# Reading a nanobody interface, one mutant at a time

The target is a PPPDE domain-containing protein from Eurotiomycetidae; the sequence shown may be one domain of it. The binder is a nanobody, a single-domain antibody.

Target sequence: MPPTVKLHVAIYRSGVYKHWSLFVEGATDSEKIILHAVGYSTRYRFEMQNSNARQSKSLVELVYLCDVPAFKVEAIKDTAKNAVIHNEFAGYNCQDYVLELLDDLEAEGIIDRGDATYAANKASVKGKQEGLA

Starting binder sequence: EVQLVESGGGLVQPGGSLRLSCAASGYTLSDYIVGWYRQAPGKGREFVAAILSTGAIKYADSVKGRFTISRDNSKNTVYLQMNSLRAEDTAVYYCAARHARTGGPLYWGQGTQVTVSS

Predicted starting complex, target first:
Amino acid sequence: MPPTVKLHVAIYRSGVYKHWSLFVEGATDSEKIILHAVGYSTRYRFEMQNSNARQSKSLVELVYLCDVPAFKVEAIKDTAKNAVIHNEFAGYNCQDYVLELLDDLEAEGIIDRGDATYAANKASVKGKQEGLA
Amino acid sequence: EVQLVESGGGLVQPGGSLRLSCAASGYTLSDYIVGWYRQAPGKGREFVAAILSTGAIKYADSVKGRFTISRDNSKNTVYLQMNSLRAEDTAVYYCAARHARTGGPLYWGQGTQVTVSS
Repeated sequence: MPPTVKLHVAIYRSGVYKHWSLFVEGATDSEKIILHAVGYSTRYRFEMQNSNARQSKSLVELVYLCDVPAFKVEAIKDTAKNAVIHNEFAGYNCQDYVLELLDDLEAEGIIDRGDATYAANKASVKGKQEGLA
Repeated sequence: EVQLVESGGGLVQPGGSLRLSCAASGYTLSDYIVGWYRQAPGKGREFVAAILSTGAIKYADSVKGRFTISRDNSKNTVYLQMNSLRAEDTAVYYCAARHARTGGPLYWGQGTQVTVSS
């Protein structure tokens, strides 16, 4: 069986709303990657970091999503880098980025949207979204 | 090419209500982030509200609790219900849309005038 990595949504203490990232967890420290939008309203930018979310002092929660084949990690990075950041909308934030990135990964076939465990885990993440009207 | 047509503007007294519509042709609006902006005389355009393709809804602080954005996919239309209107809400209101996944250009409607006056 090909090796896999775990995908999580990492949730951190931050200002008014919690900060979210997609955490790609491979076996070694060099295989641990954070993908997120950083900044503030209308000034978000993509960042990728080799970092272990489990070691962050501000981490509140890791929400496991699914396993993906390790050979797809470069495609995940590319999708995250190319994901649209909607600074034209003042309410757009890092939580929106992560949820839209998940939709992009599903559309690319990297994540199986039909998997019942993944679907439940994604619903749990969506239920934690803040700033909704 | 996406074409957006706003309607529903008009003259209303303070405390009144209006419902703006943004109808799209050419593309399915549920694939887009759709937002409302407004521009008062002598000012830049300011963000009012948006509905994301994920279903998430965002409001400017100045309109929270008074305005409600919604989408009717069967009519390919986004609405802005404006309640408890104030003089400072007077502006030309613009619908704007951008494809959520691929990005590209931000499409604008022609604008609809909202005037809140005694």

Everything said here about structure and binding comes from computer prediction, not from measurement. Residues are numbered sequentially along each chain, not by an antibody scheme.

In the starting model, the binder sits on a target loop containing His86, Glu88, Phe89, Ala90 and Gly91, beside a helix carrying Asp96 and Asp104. Ala133 lies at one edge. The site therefore mixes greasy surface with acidic side chains. From the binder, CDR1 supplies Ile33, CDR2 supplies Leu52, Ile57, Lys58 and Tyr59, and CDR3 supplies Arg98, Ala100, Arg101 and Leu106. Framework residues Tyr37 and Phe47 also touch Phe89.

Each mutant is built on the template, meaning the best design so far. A mutant predicted to bind better becomes the new template; otherwise the template stays.

## 1. Ile33→Tyr + Arg101→Lys

Q: In CDR1, Ile33 packs against the target's His86 and Phe89. In CDR3, Arg101 forms salt bridges with Asp104 and Glu108 and also contacts Ala107. How would binding to the target shift if the binder took on Ile33→Tyr + Arg101→Lys?

A: It would probably not shift, so the template stays. Tyr33 keeps the old contacts and adds Tyr92 and Glu100, with a hydrogen bond to Glu100. Lys101 keeps only the salt bridge with Asp104. Gains at one position may offset losses at the other, but the pair can't be separated.

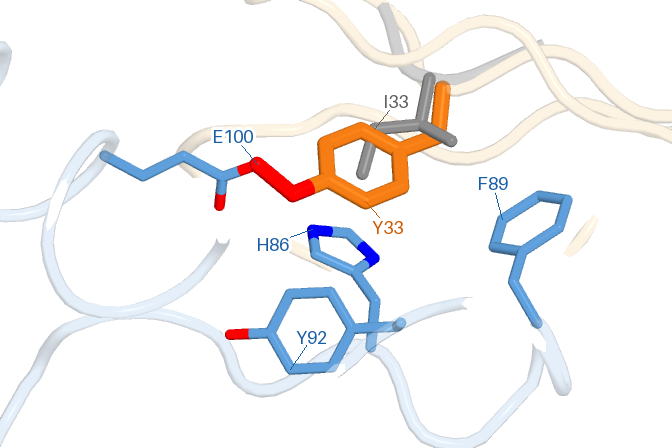
Close-up of Ile33→Tyr with target residues His86, Phe89, Tyr92 and Glu100; the old side chain is gray, the new one orange and the target blue. In every panel, a dashed line is a polar contact in that particular model; only those that persist from model to model count as bonds in the text.

## 2. Ser53→Glu + Ile57→Leu

Q: Both residues are in CDR2. Ser53 only grazes the target's Glu100, while Ile57 packs against Ala133. Would Ser53→Glu + Ile57→Leu strengthen how the binder grips the target?

A: No, it is predicted to weaken the grip severely, and the template stays. The model finds no dependable placement for this mutant, so its contacts can't be read. One possible reason is that Glu53 brings a negative charge close to Glu100, though Leu57 may share the blame.

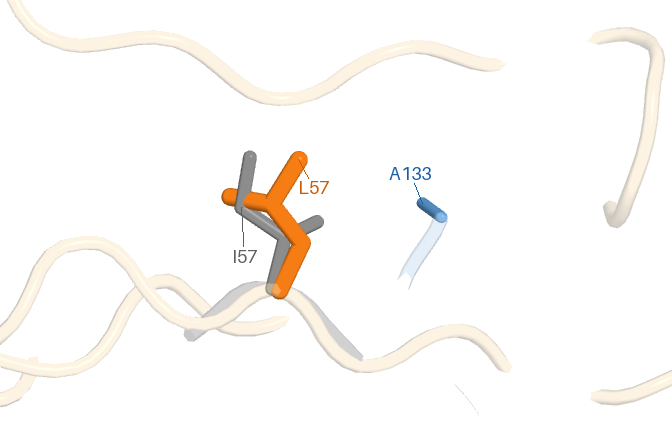
Close-up of Ile57→Leu, laid onto the earlier design's pose, with target residue Ala133.

## 3. Ile57→Thr + Arg98→Lys

Q: Ile57 in CDR2 packs against the target's Ala133. Arg98 in CDR3 rests on His86 and Glu88 and forms a salt bridge with Glu88. Would the Ile57→Thr + Arg98→Lys mutant be preferred over the template for engaging the target?

A: Yes, it is predicted to bind better, and both edits carry forward. Thr57 makes only light contact with Leu132 and Ala133. Lys98 keeps everything Arg98 had, as expected when one positive side chain replaces another. The contacts don't show where the gain comes from, and neither edit can claim it alone.

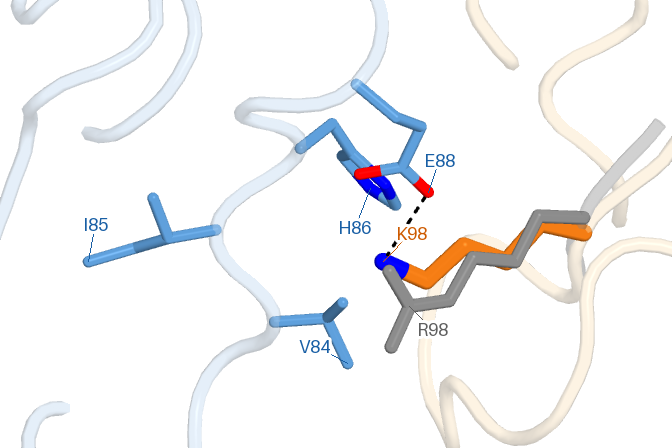
Close-up of Arg98→Lys with target residues Val84, Ile85, His86 and Glu88.

## 4. Leu52→Glu + Tyr59→Leu

Q: Leu52 in CDR2 packs against the target's Asp96, and Tyr59, also in CDR2, packs against Ala133. How would binding to the target shift if the binder took on Leu52→Glu + Tyr59→Leu?

A: It would likely weaken a great deal, and the template stays. No reliable pose emerges. Glu52 would place a negative charge where the old residue met the acidic Asp96, so repulsion is a plausible cause, but Leu59 could also contribute.

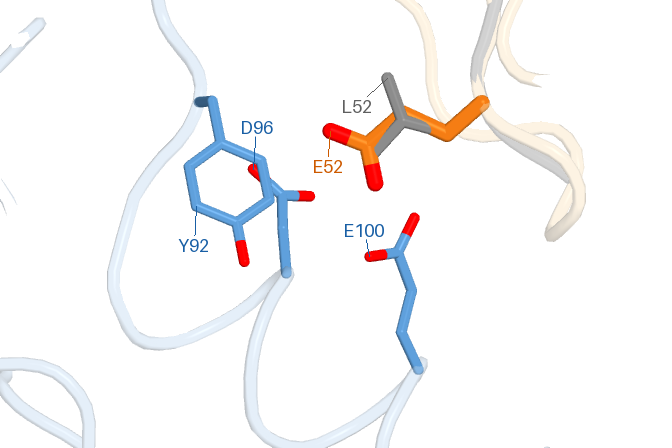
Close-up of Leu52→Glu, laid onto the earlier design's pose, with target residues Tyr92, Asp96 and Glu100.

## 5. Leu52→Thr

Q: Leu52 still packs against the target's Asp96. Would Leu52→Thr, made alone, strengthen how the binder grips the target?

A: No, the grip is predicted to weaken greatly, and the template stays. Again the model can't settle on a pose. Thr is smaller and more polar than Leu, so this position probably needs greasy bulk.

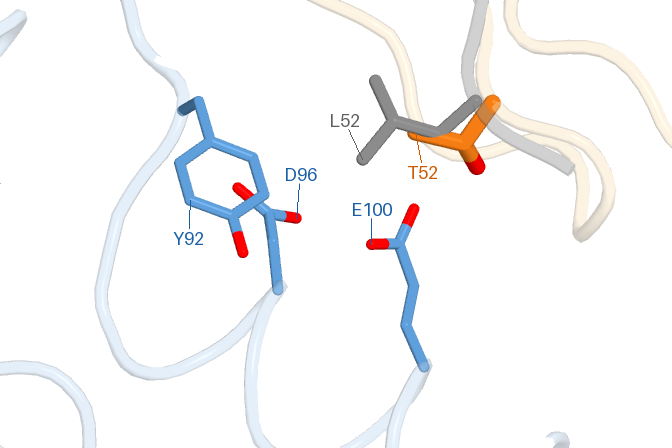
Close-up of Leu52→Thr, laid onto the earlier design's pose, with target residues Tyr92, Asp96 and Glu100.

## 6. Leu52→Phe + Gly103→Lys

Q: Leu52 packs against the target's Asp96, and Gly103 in CDR3 lightly touches Val84. Would the Leu52→Phe + Gly103→Lys mutant be preferred over the template for engaging the target?

A: Yes, it is predicted to bind better, and both edits carry forward. Phe52 now packs against Tyr92, while Lys103 still makes only slight contact with Val84. An aromatic ring meeting the target's Tyr92 is a sensible source of the gain, but the share owed to Lys103 is unknown.

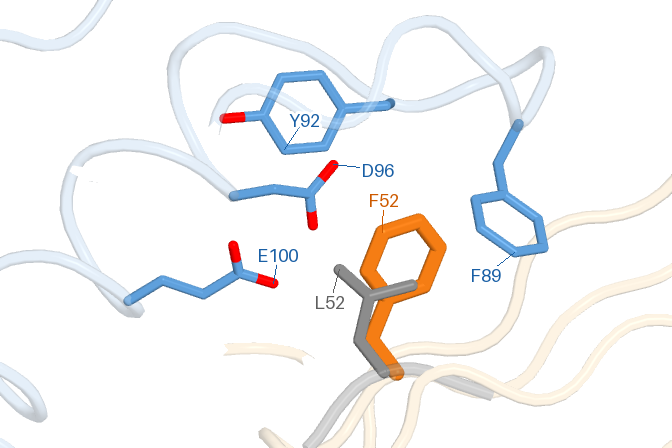
Close-up of Leu52→Phe with target residues Phe89, Tyr92, Asp96 and Glu100.

## 7. Tyr59→Phe

Q: Tyr59 in CDR2 packs against the target's Ala133. How would binding to the target shift if the binder took on Tyr59→Phe?

A: It would probably not shift, and the template stays. Phe59 keeps the Ala133 contact, and Arg101 of the binder also packs against Asp104. Since this edit removes only a hydroxyl group, that group probably matters little here.

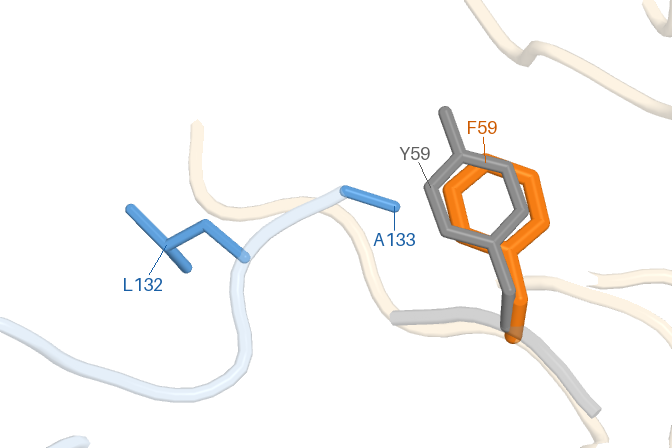
Close-up of Tyr59→Phe with target residues Leu132 and Ala133.

## 8. Lys58→Tyr + Arg101→Asp

Q: Lys58 in CDR2 forms a salt bridge with the target's Asp96, and its side chain hydrogen-bonds to the backbone of Gly91. Arg101 in CDR3 forms a salt bridge with Asp104. Would Lys58→Tyr + Arg101→Asp strengthen how the binder grips the target?

A: No, a large loss is predicted, and the template stays. The model offers no trustworthy pose. Both edits remove a positive charge that faced an acidic residue, which probably hurts, but their effects can't be told apart.

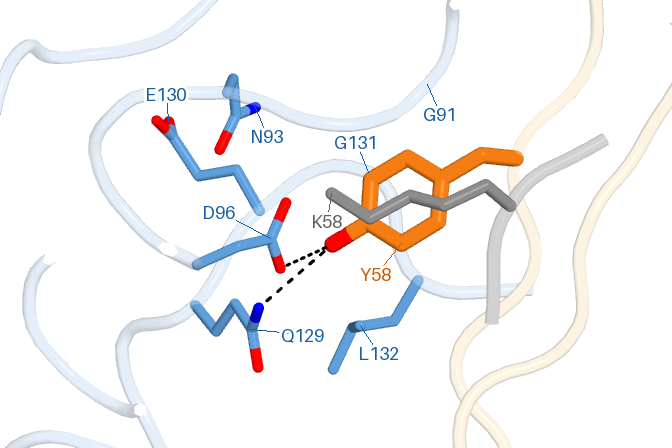
Close-up of Lys58→Tyr with target residues Gly91, Asn93, Asp96, Gln129, Glu130, Gly131 and Leu132.

## 9. Lys58→Tyr + Lys98→Ile

Q: Lys58 holds the target's Asp96 and Gly91 as before. Lys98 in CDR3 forms a salt bridge with Glu88, hydrogen-bonds to His86 and packs against Phe89. Would the Lys58→Tyr + Lys98→Ile mutant be preferred over the template for engaging the target?

A: No, the template is predicted to bind far better and stays in place. The mutant has no well-defined pose. Two positive charges facing target acids are gone, a likely cause, though the edits again share the result.

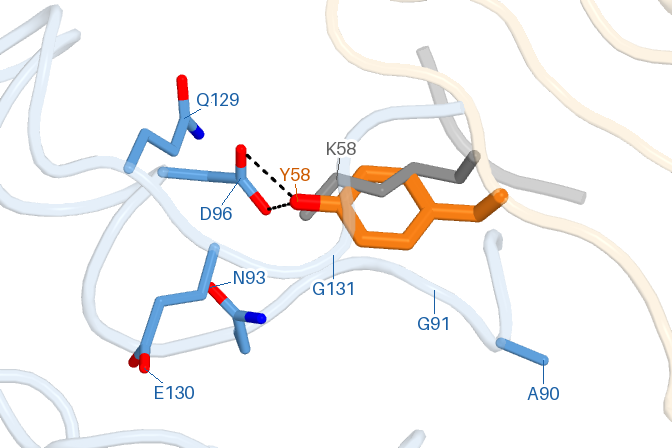
Close-up of Lys58→Tyr with target residues Ala90, Gly91, Asn93, Asp96, Gln129, Glu130 and Gly131.

## 10. Phe52→Leu

Q: Phe52 packs against the target's Tyr92. How would binding to the target shift if the binder took on Phe52→Leu, restoring the starting residue while Lys103 stays?

A: It would likely weaken, and the template stays. Leu52 returns to Asp96 and loses Tyr92. With only this position changed, the comparison supports Phe over Leu here, probably because an aromatic ring suits Tyr92 better.

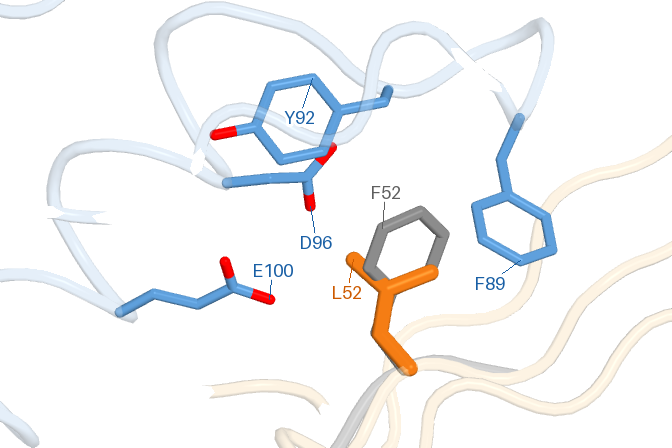
Close-up of Phe52→Leu with target residues Phe89, Tyr92, Asp96 and Glu100.

## 11. Thr54→Ile

Q: Thr54 in CDR2 makes a hydrogen bond to the target's Lys126 through its own backbone. Would Thr54→Ile strengthen how the binder grips the target?

A: No, it is predicted to weaken the grip, and the template stays. Ile54 packs against Leu99, but the hydrogen bond to Lys126 is no longer seen. The new greasy contact apparently doesn't repay that loss.

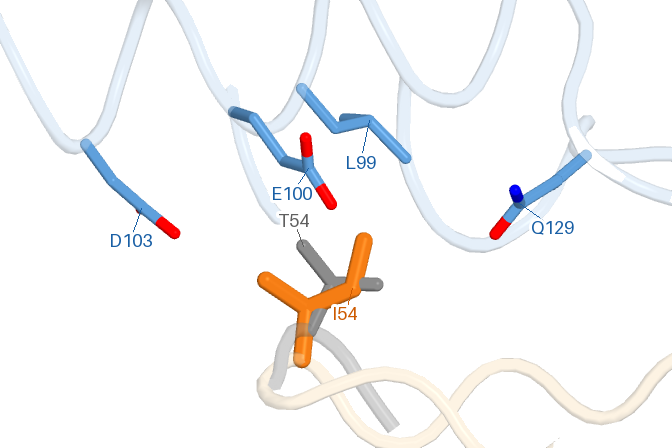
Close-up of Thr54→Ile with target residues Leu99, Glu100, Asp103 and Gln129.

## 12. Tyr59→Asp

Q: Tyr59 packs against the target's Ala133. Would the Tyr59→Asp mutant be preferred over the template for engaging the target?

A: Yes, it is predicted to bind better, and the edit carries forward. Asp59 still packs against Ala133. Nearby, Thr57 gains a backbone-to-backbone hydrogen bond with Ala133, and Lys58 reaches Leu132. Arg101 now packs against Asp104 without a salt bridge. The neighbors' gains may explain the improvement, since Asp59 itself makes no new contact.

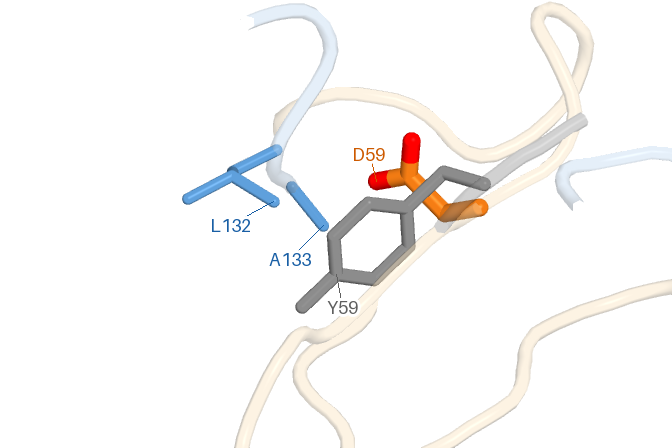
Close-up of Tyr59→Asp with target residues Leu132 and Ala133.

## 13. Lys58→Gln

Q: Lys58 bridges to the target's Asp96, hydrogen-bonds to the backbone of Gly91 and packs against Gly91 and Leu132. How would binding to the target shift if the binder took on Lys58→Gln?

A: It would likely weaken drastically, and the template stays. No dependable pose is found. Gln is polar but uncharged, so it can't replace the salt bridge with Asp96. As a single edit, this points to Lys58 itself.

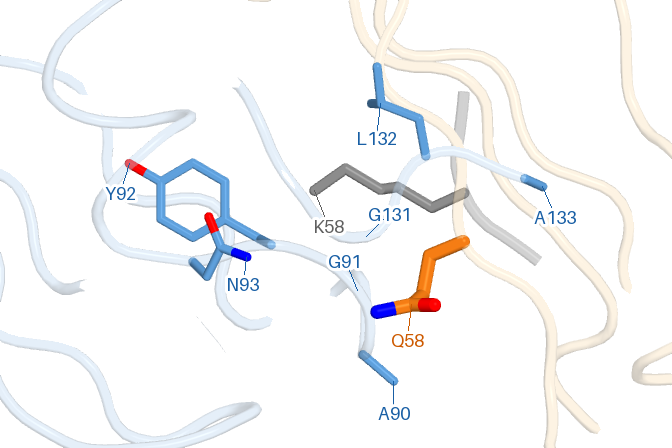
Close-up of Lys58→Gln with target residues Ala90, Gly91, Tyr92, Asn93, Gly131, Leu132 and Ala133.

## 14. Arg101→Tyr

Q: Arg101 in CDR3 packs against the target's Asp104. Would Arg101→Tyr strengthen how the binder grips the target?

A: Yes, stronger binding is predicted, and the edit carries forward. Tyr101 packs against Glu100 and Asp103 and hydrogen-bonds to Asp103. Elsewhere, Phe52 adds contact with Asp96, Tyr37 packs against Phe89, and the Lys98 side chain hydrogen-bonds to the backbone of Ile85. Thr54 loses a contact with Leu99. Tyr offers both a broad ring and a polar group, which probably suits this acidic patch without needing a positive charge.

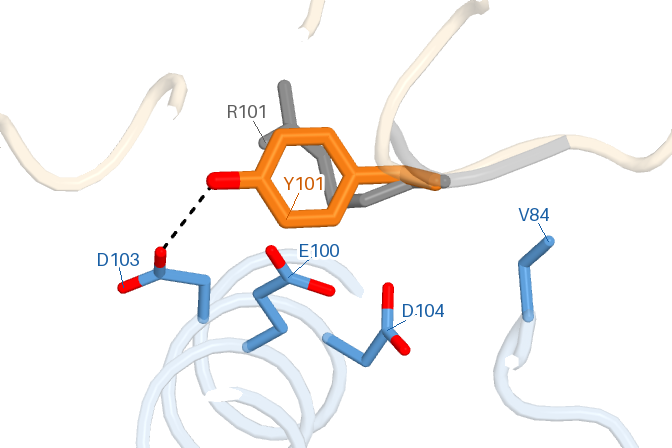
Close-up of Arg101→Tyr with target residues Val84, Glu100, Asp103 and Asp104.

## 15. Thr102→Ala

Q: Thr102 in CDR3 lightly touches the target's Val84. Would the Thr102→Ala mutant be preferred over the template for engaging the target?

A: No; neither is predicted to bind better, and the template stays. Ala102 makes the same slight contact with Val84. The Thr side chain probably contributes little here.

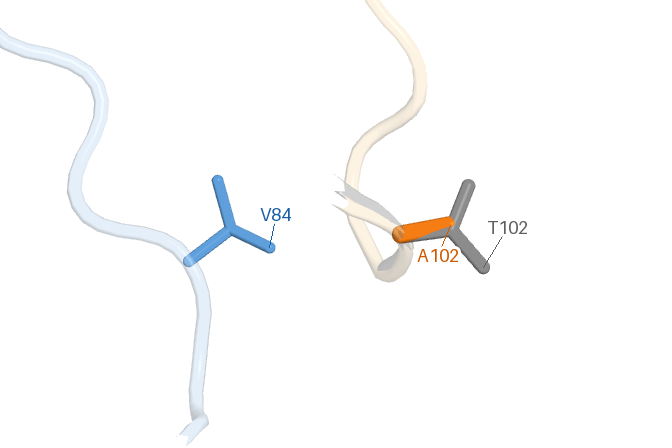
Close-up of Thr102→Ala with target residue Val84.

## 16. Lys58→Trp

Q: Lys58 has the same partners as before: the target's Asp96, Gly91 and Leu132. How would binding to the target shift if the binder took on Lys58→Trp?

A: It would likely weaken very sharply, and the template stays. The model can't place the mutant reliably. Trp is large and aromatic but carries no positive charge to pair with Asp96, so size doesn't seem to make up for lost charge.

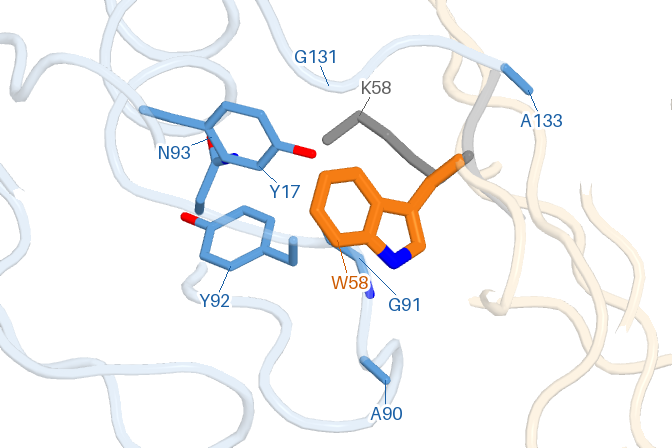
Close-up of Lys58→Trp, laid onto the earlier design's pose, with target residues Tyr17, Ala90, Gly91, Tyr92, Asn93, Gly131 and Ala133.

## 17. Phe52→Met + Lys103→Arg

Q: Phe52 packs against the target's Tyr92 and Asp96, while Lys103 lightly touches Asn82 and Val84. Would Phe52→Met + Lys103→Arg strengthen how the binder grips the target?

A: No, the grip is predicted to weaken greatly, and the template stays. Met52 keeps Tyr92 but loses Asp96, and Arg103 holds no steady contact. The binder also shifts: Thr54 loses its hydrogen bond to Lys126, and Lys58 loses Gly91's backbone and Leu132. Met lacks an aromatic ring, which may matter, but the two edits can't be separated.

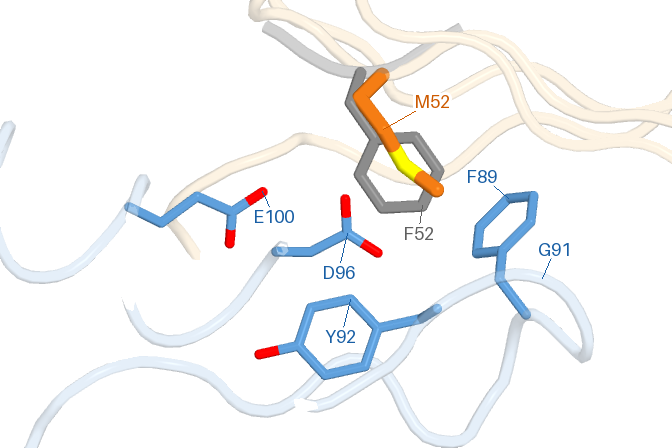
Close-up of Phe52→Met with target residues Phe89, Gly91, Tyr92, Asp96 and Glu100.

## The final design

The best design is the template left standing after the last mutant. It carries Leu52→Phe, Ile57→Thr, Tyr59→Asp, Arg98→Lys, Arg101→Tyr and Gly103→Lys, and is predicted to bind far better than the start.

Final binder sequence: EVQLVESGGGLVQPGGSLRLSCAASGYTLSDYIVGWYRQAPGKGREFVAAIFSTGATKDADSVKGRFTISRDNSKNTVYLQMNSLRAEDTAVYYCAAKHAYTKGPLYWGQGTQVTVSS

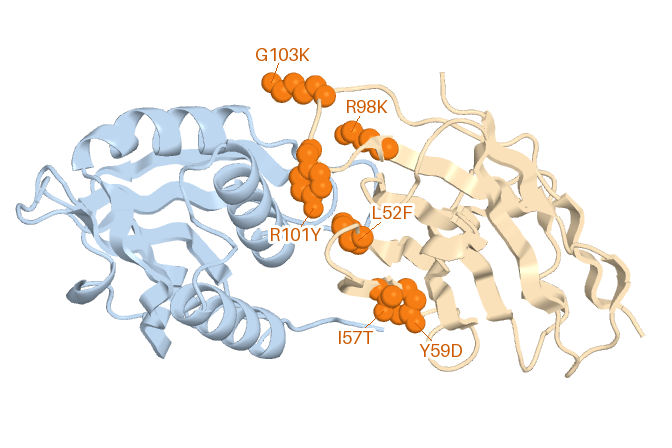
The whole final complex, with the target pale blue, the binder pale orange and the side chains that differ from the start shown as orange spheres.

## What this target wants from a binder

The predictions favor a positive charge at position 58 above all. Lys58 meets the target's Asp96 and Gly91, and Gln or Trp alone is predicted to cost a great deal. Tyr fails there too, though only in pairs.

Position 52 favors an aromatic side chain beside Tyr92. Phe is predicted to beat Leu directly, and Thr does badly alone. Glu and Met also fare poorly, but each was tested with a second edit.

At position 98, Lys faces Glu88 and His86. Keeping a positive charge looks wise, but both edits here came in pairs. At position 101, Tyr is preferred over Arg beside Glu100 and Asp103; Asp did badly there, though alongside Lys58→Tyr.

At the Ala133 edge, Asp59 is favored over Tyr, while Phe merely equals Tyr. Thr57 is part of the best design, but its own effect was never isolated. Thr54 is worth keeping, since Ile is predicted to weaken binding. Position 102 seems tolerant of Ala.

Ile33, Tyr37, Phe47 and Leu106 supply greasy contacts around Phe89, Ala90 and Glu88, while the backbone of Ala100 hydrogen-bonds to His86. Of these, only Ile33 was varied, and without a clear change.

What to avoid, then, is removing the positive charge at 58, or placing a small polar residue at 52. Adding negative charge near the target's acidic helix also looks risky, though Asp59 shows that an acid can be favored at the Ala133 edge.